Mutational Analysis of a Nanobody Designed Against a DUF1508 Domain-Containing Protein

The target was a DUF1508 domain-containing protein from Microbacteriaceae, or possibly one domain of it: MVTMTELFFLVDAGEGRWYVRHQLTDEPAGSILRTSRGYALMNTEKRPLGTYDTIADALRSLYATV

The starting nanobody, numbered sequentially rather than by an antibody scheme, was: QVQLQESGGGLVQAGGSLRLSCAASGSIDSIKSSGWYRQAPGKEREFVAGITSFRRTNYADSVKGRFTISRDNDTVYLQMNSLKPEDTAVYYCAANEFPFLGVADDVEYWGQGTQVTVSS

All structures and effects on binding described here came from computational prediction, not laboratory measurement.

The first variant carried N58->F in CDR2, where the asparagine had hydrogen-bonded to the backbone of target L10 and D12 and rested against V11. Predicted affinity was reduced, and the starting design remained the running best. The variant could not be placed reliably on the target. A phenyl ring cannot replace the hydrogen bonds of an amide, and this arrangement may have depended on them.

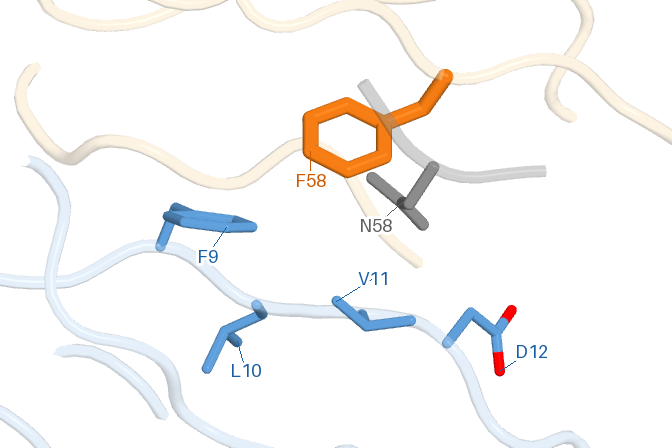
N58->F beside target L10, V11 and D12, with the old side chain in gray, the new one in orange and target residues in blue. Dashes in these pictures mark polar contacts in a single prediction; only those that persist from model to model count as bonds in the text.

The next variant combined P99->V/D105->R in CDR3. The proline had lain against target T5, while the aspartate only grazed target R34. Following these mutations, modelled binding was weaker, with no dependable bound structure. Losing proline may have loosened the loop, or the new arginine may have been repelled by R34.

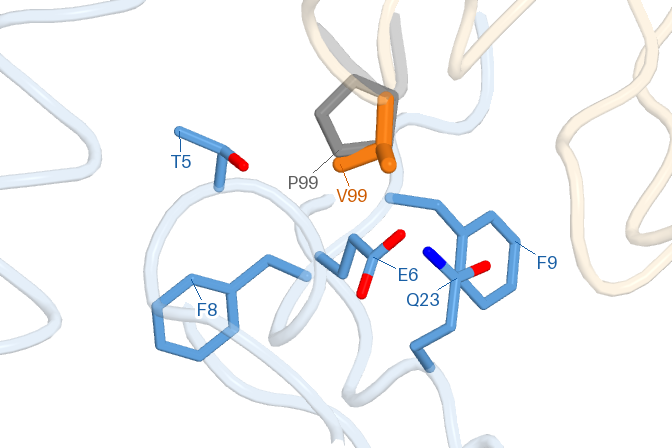
P99->V near target T5, F9 and Q23.

T52->P/D106->P altered both CDR2 and CDR3. T52 had contacted target F9 and hydrogen-bonded to Q23, and D106 had hydrogen-bonded to target Y39. What followed was a predicted impairment of binding and an uncertain docking geometry. Proline offers no polar side chain and restricts the backbone, so either substitution could have cost a hydrogen bond or distorted its loop.

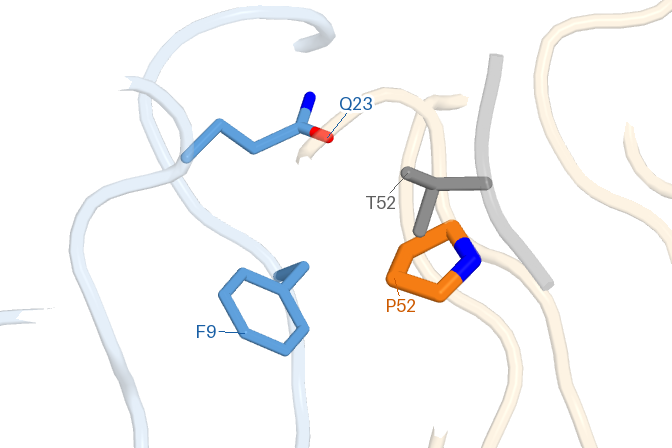
T52->P near target F9 and Q23, with the variant laid onto the earlier design's pose.

P99->M changed only the proline that sat against target T5. Given this mutation, the binder was expected to bind worse, and its position on the target was unresolved. Methionine is hydrophobic but flexible, which suggested that in the starting design the compact shape or rigidity of proline mattered more than nonpolar surface alone.

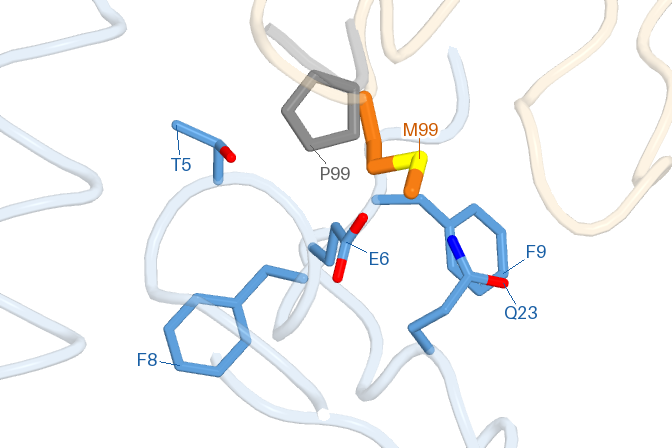
P99->M near target T5, E6 and F9.

T52->M/F54->I replaced the CDR2 threonine that met target F9 and Q23, together with the phenylalanine that covered target Q23 and L24. Introducing the pair gave much looser predicted binding and no trustworthy complex. The loop had lost both a hydroxyl and a broad aromatic face, and either loss could have weakened its hold around Q23.

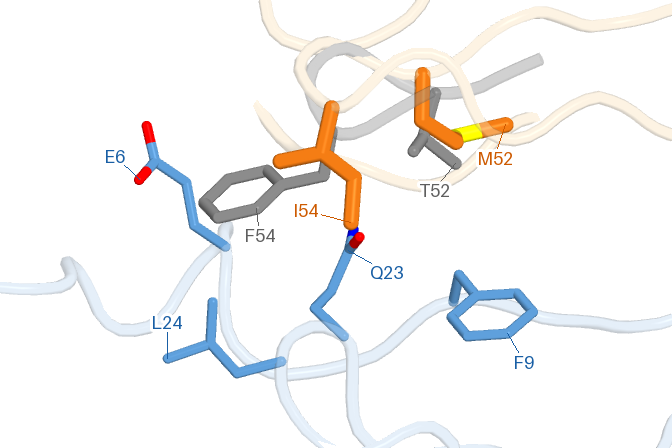
T52->M/F54->I among target F9, Q23 and L24.

N58->K/F100->W/V103->T came next. Binder N58 had bonded to the backbone of target L10 and D12, F100 had nestled among target L10, I55, A56 and L59, and V103 had leaned on target W18 and R34. Computed affinity was greatly reduced, and no binding mode emerged clearly. With a new charge, a larger ring and a new hydroxyl arriving together, no single mutation could be blamed.

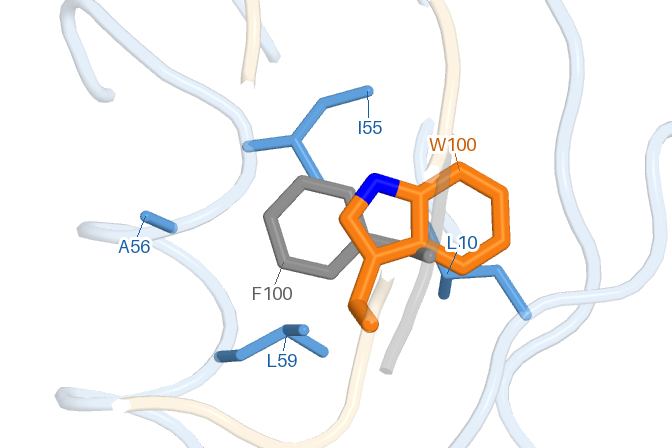
F100->W beside target L10, I55, A56 and L59.

F98->P/P99->Y moved the CDR3 proline back by one position. F98 had touched target T5 and A56, and P99 had also touched T5. Following the change, predicted binding was reduced and the placement was doubtful. Shifting a backbone constraint while relocating an aromatic ring plausibly reshaped the loop where it met the target's helices.

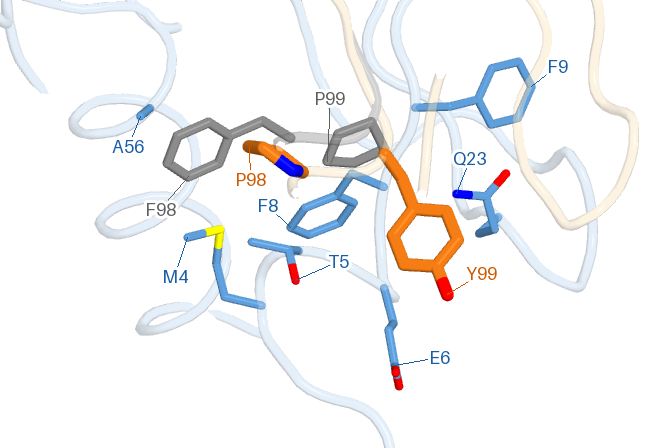
F98->P/P99->Y near target T5, F9 and A56.

F100->N/D105->E changed the phenylalanine lodged against target L10, I55, A56 and L59, and the aspartate at the edge of target R34. The predicted consequence was impaired binding, without a well-defined complex. Glutamate preserved the charge, so the likelier cause was a small polar amide facing a hydrophobic patch, although this was not tested alone.

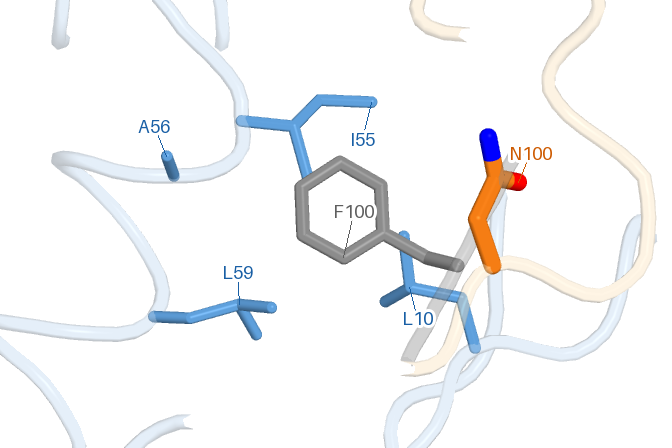
F100->N facing target L10, I55, A56 and L59.

R56->W replaced a CDR2 arginine that had lain along target F9 and D26 and hydrogen-bonded to the backbone of Q23 and L24. With this mutation, the nanobody was predicted to bind far worse and could not be positioned with confidence. Arginine can donate hydrogen bonds to several carbonyls from the end of a flexible chain, an arrangement that a rigid indole probably could not reproduce.

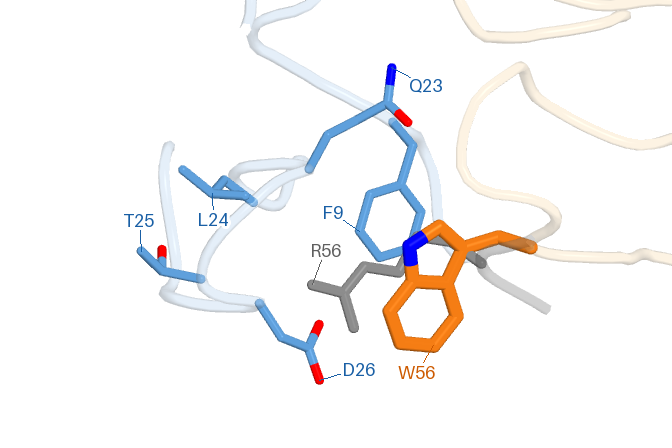
R56->W near target F9, Q23, L24 and D26.

P99->W put the largest side chain in place of the proline adjoining target T5. The modelled result was looser binding, with the orientation left unsettled. Like methionine, tryptophan added bulk and removed a backbone constraint, and either change may have disturbed the starting fit.

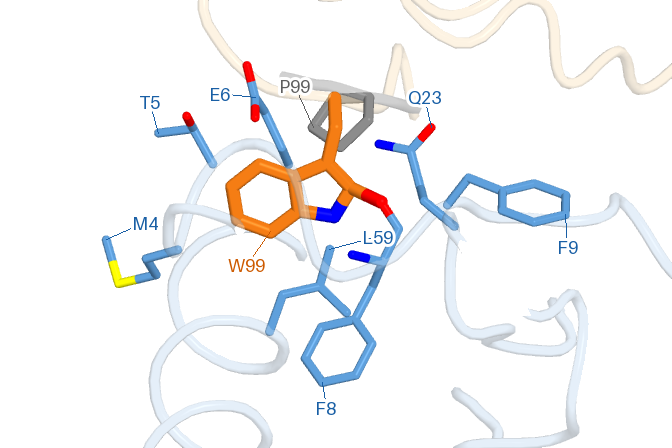
P99->W near target T5, F8 and F9.

R56->Y/P99->S altered the arginine that bonded to the backbone of target Q23 and L24, and the proline next to target T5. Predicted affinity fell sharply, and no credible bound arrangement was obtained. The resemblance to R56->W suggested that an aromatic ring was a poor substitute for this arginine, though the serine may have contributed.

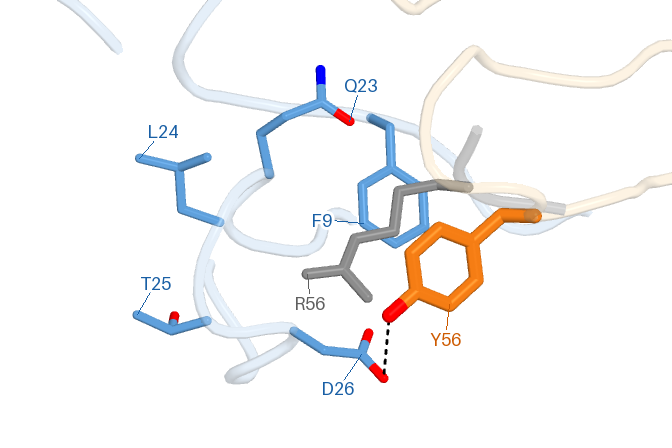
R56->Y beside target F9, Q23, L24 and D26.

D106->R reversed the charge of the CDR3 residue that hydrogen-bonded to target Y39. Following this mutation, predicted binding was enhanced, and the variant became the running best. R106 also bonded to Y39, but the nanobody shifted on the target. Binder K32 gained contact with target T5, binder F98 reached target L59, and binder P99 formed a backbone-to-backbone hydrogen bond with target L10. Meanwhile, framework residue F47 left target D12, and binder N58 lost its contact with target V11 and its bond to D12. The benefit probably came from this reseating of CDR3 along the target's strand, though the contacts did not show why arginine caused it.

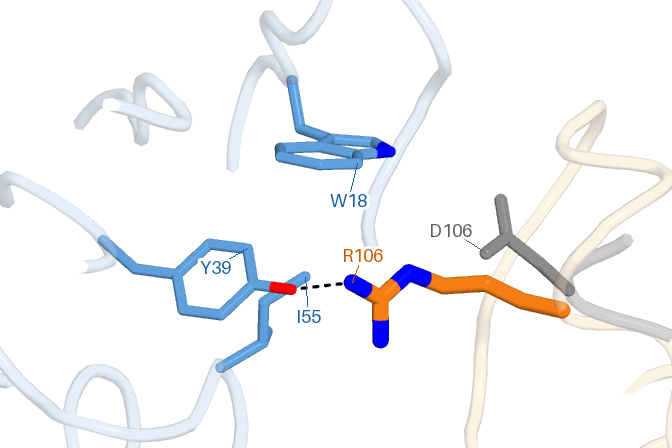
D106->R near target W18 and Y39, with the old binder laid onto the new pose.

K32->R/F98->I was made on the design carrying R106. In that complex, K32 of CDR1 rested on target T5, and F98 spread across target M4, T5, L10, I55, A56 and L59. What followed was a large predicted enhancement, and both mutations joined the running best. R32 hydrogen-bonded to T5 and lay against both T5 and E6, whereas I98 kept only the contact with A56. Further along CDR3, V103 exchanged its packing against target W18 for a hydrogen bond involving the backbone, and D105 settled against W18 and formed a salt bridge with target R34. The bonds from binder R56 to the target's L24 backbone and from binder R106 to target Y39 disappeared. Arginine may have gripped the helix better, or the smaller isoleucine may have let the loop settle, but their effects were not separated.

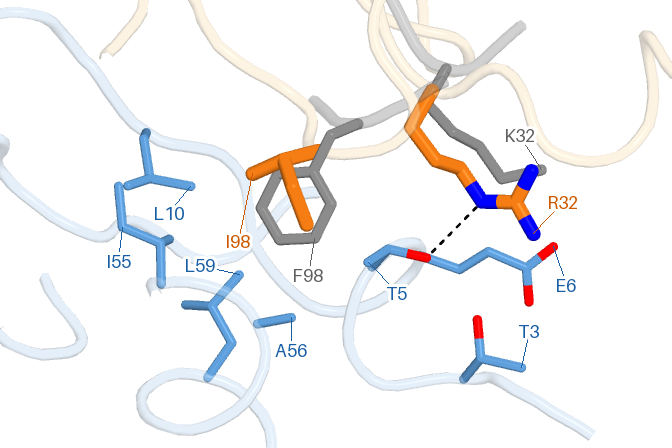
K32->R/F98->I near target T5, E6, I55 and A56.

R32->L/F100->S/G102->Y was then applied to this design. R32 had engaged target T5 and E6, F100 now sat against target L10, W18 and I55, and G102 only brushed target D12. So altered, the binder was expected to bind far worse, and the running best was kept. No reliable complex was predicted. Losing the arginine's hydrogen bond, vacating the hydrophobic patch and crowding the glycine position were all plausible causes.

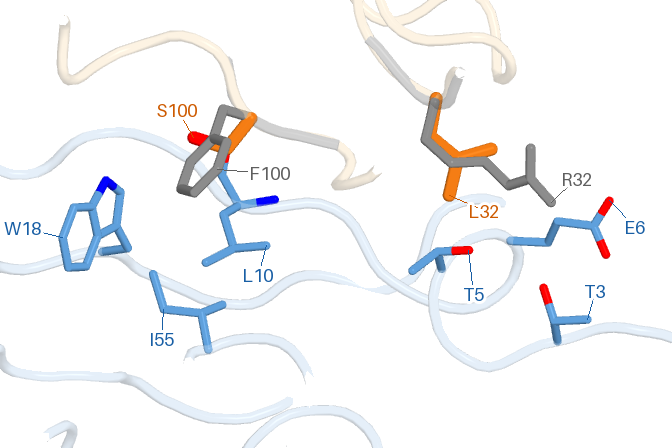
R32->L and F100->S near target T5, E6, L10, W18 and I55, with the variant laid onto the earlier design's pose.

P99->S was tested alone on the running best, in which the proline contacted target T5 and F9 and paired its backbone with that of L10. Introducing it led to much looser predicted binding, so it was not kept. Yet S99 retained the F9 contact and the L10 pairing, and added hydrogen bonds to target Q23 and the T5 backbone. Binder R32 gained a salt bridge with target E6, while binder F54 lost contact with E6. These contacts did not account for so large a decline.

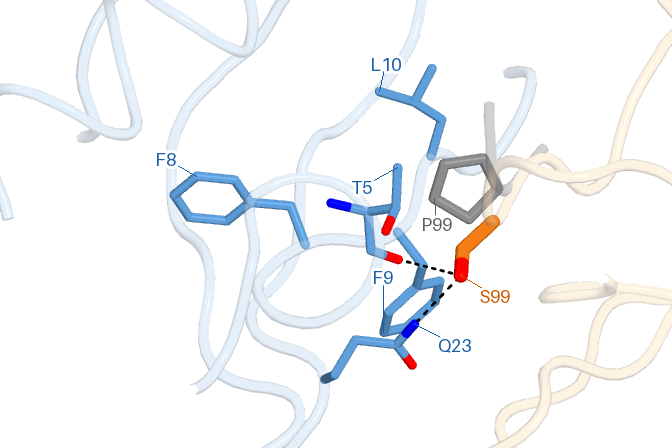
P99->S among target T5, F9, L10 and Q23.

N58->S/P99->S/F100->W was made on the same running best. Binder N58 by then had no persistent target contact, P99 met target T5, F9 and L10, and F100 lay against target L10, W18 and I55. Predicted affinity was improved, and all three mutations were retained. S58 made no lasting contact either, and W100 occupied the same patch as the phenylalanine. S99 touched F9 and bonded to L10 and Q23 as in the single mutant, but not to T5. Again, binder R32 gained the salt bridge to target E6 and binder F54 lost its E6 contact. Since P99->S alone had been strongly unfavorable, the gain depended on one or both accompanying mutations. The larger indole may have filled the patch more fully, but it was never tested alone, and F100->W had also featured in a much weaker variant of the starting design.

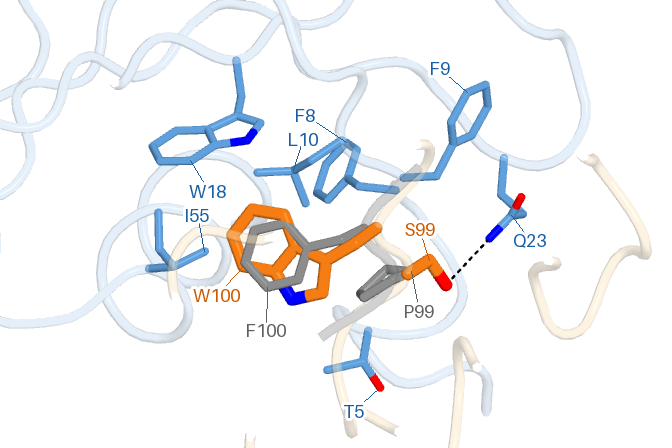
P99->S and F100->W among target F9, L10, W18, Q23 and I55.

This variant was the best overall, with a confidently modelled interface and far stronger predicted binding than the starting design. It carried K32->R/N58->S/F98->I/P99->S/F100->W/D106->R, giving the sequence: QVQLQESGGGLVQAGGSLRLSCAASGSIDSIRSSGWYRQAPGKEREFVAGITSFRRTSYADSVKGRFTISRDNDTVYLQMNSLKPEDTAVYYCAANEISWLGVADRVEYWGQGTQVTVSS

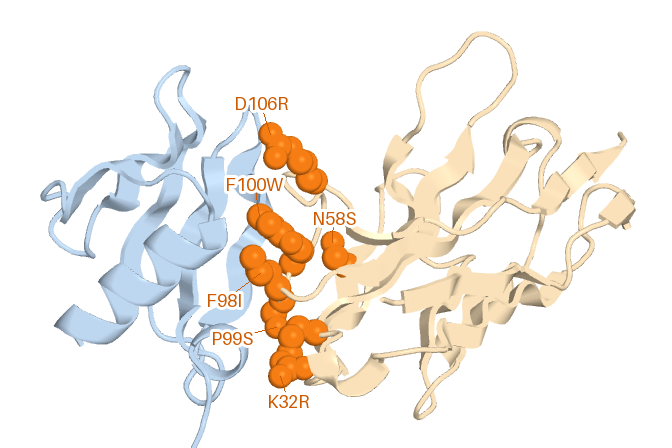
The whole final complex, with the target in pale blue, the binder in pale orange and side chains that differ from the start as orange spheres.

For this target, the predictions favored a CDR3 running along the strand from F9 to D12, with binder residues 99 and 101 pairing with its backbone and V103 bonding to target D12 and W18. The favored side chains were a large aromatic at position 100 against target L10, W18 and I55, isoleucine at 98 against target I55 and A56, and leucine at 101 over target F9 and V11, although that leucine was never varied. Around this core, binder D105 paired with target R34 and Y39, binder R32 with target E6, and binder F54 and R56 held the target's Q23 loop. Arginine at 106 was favored despite having no steady contact in the final complex. The predictions argued against aromatic residues at 56 and, less directly, against small polar residues at 100 or prolines at 52 and 106. They also discouraged replacing P99 on its own, as serine there was favorable only alongside S58 and W100.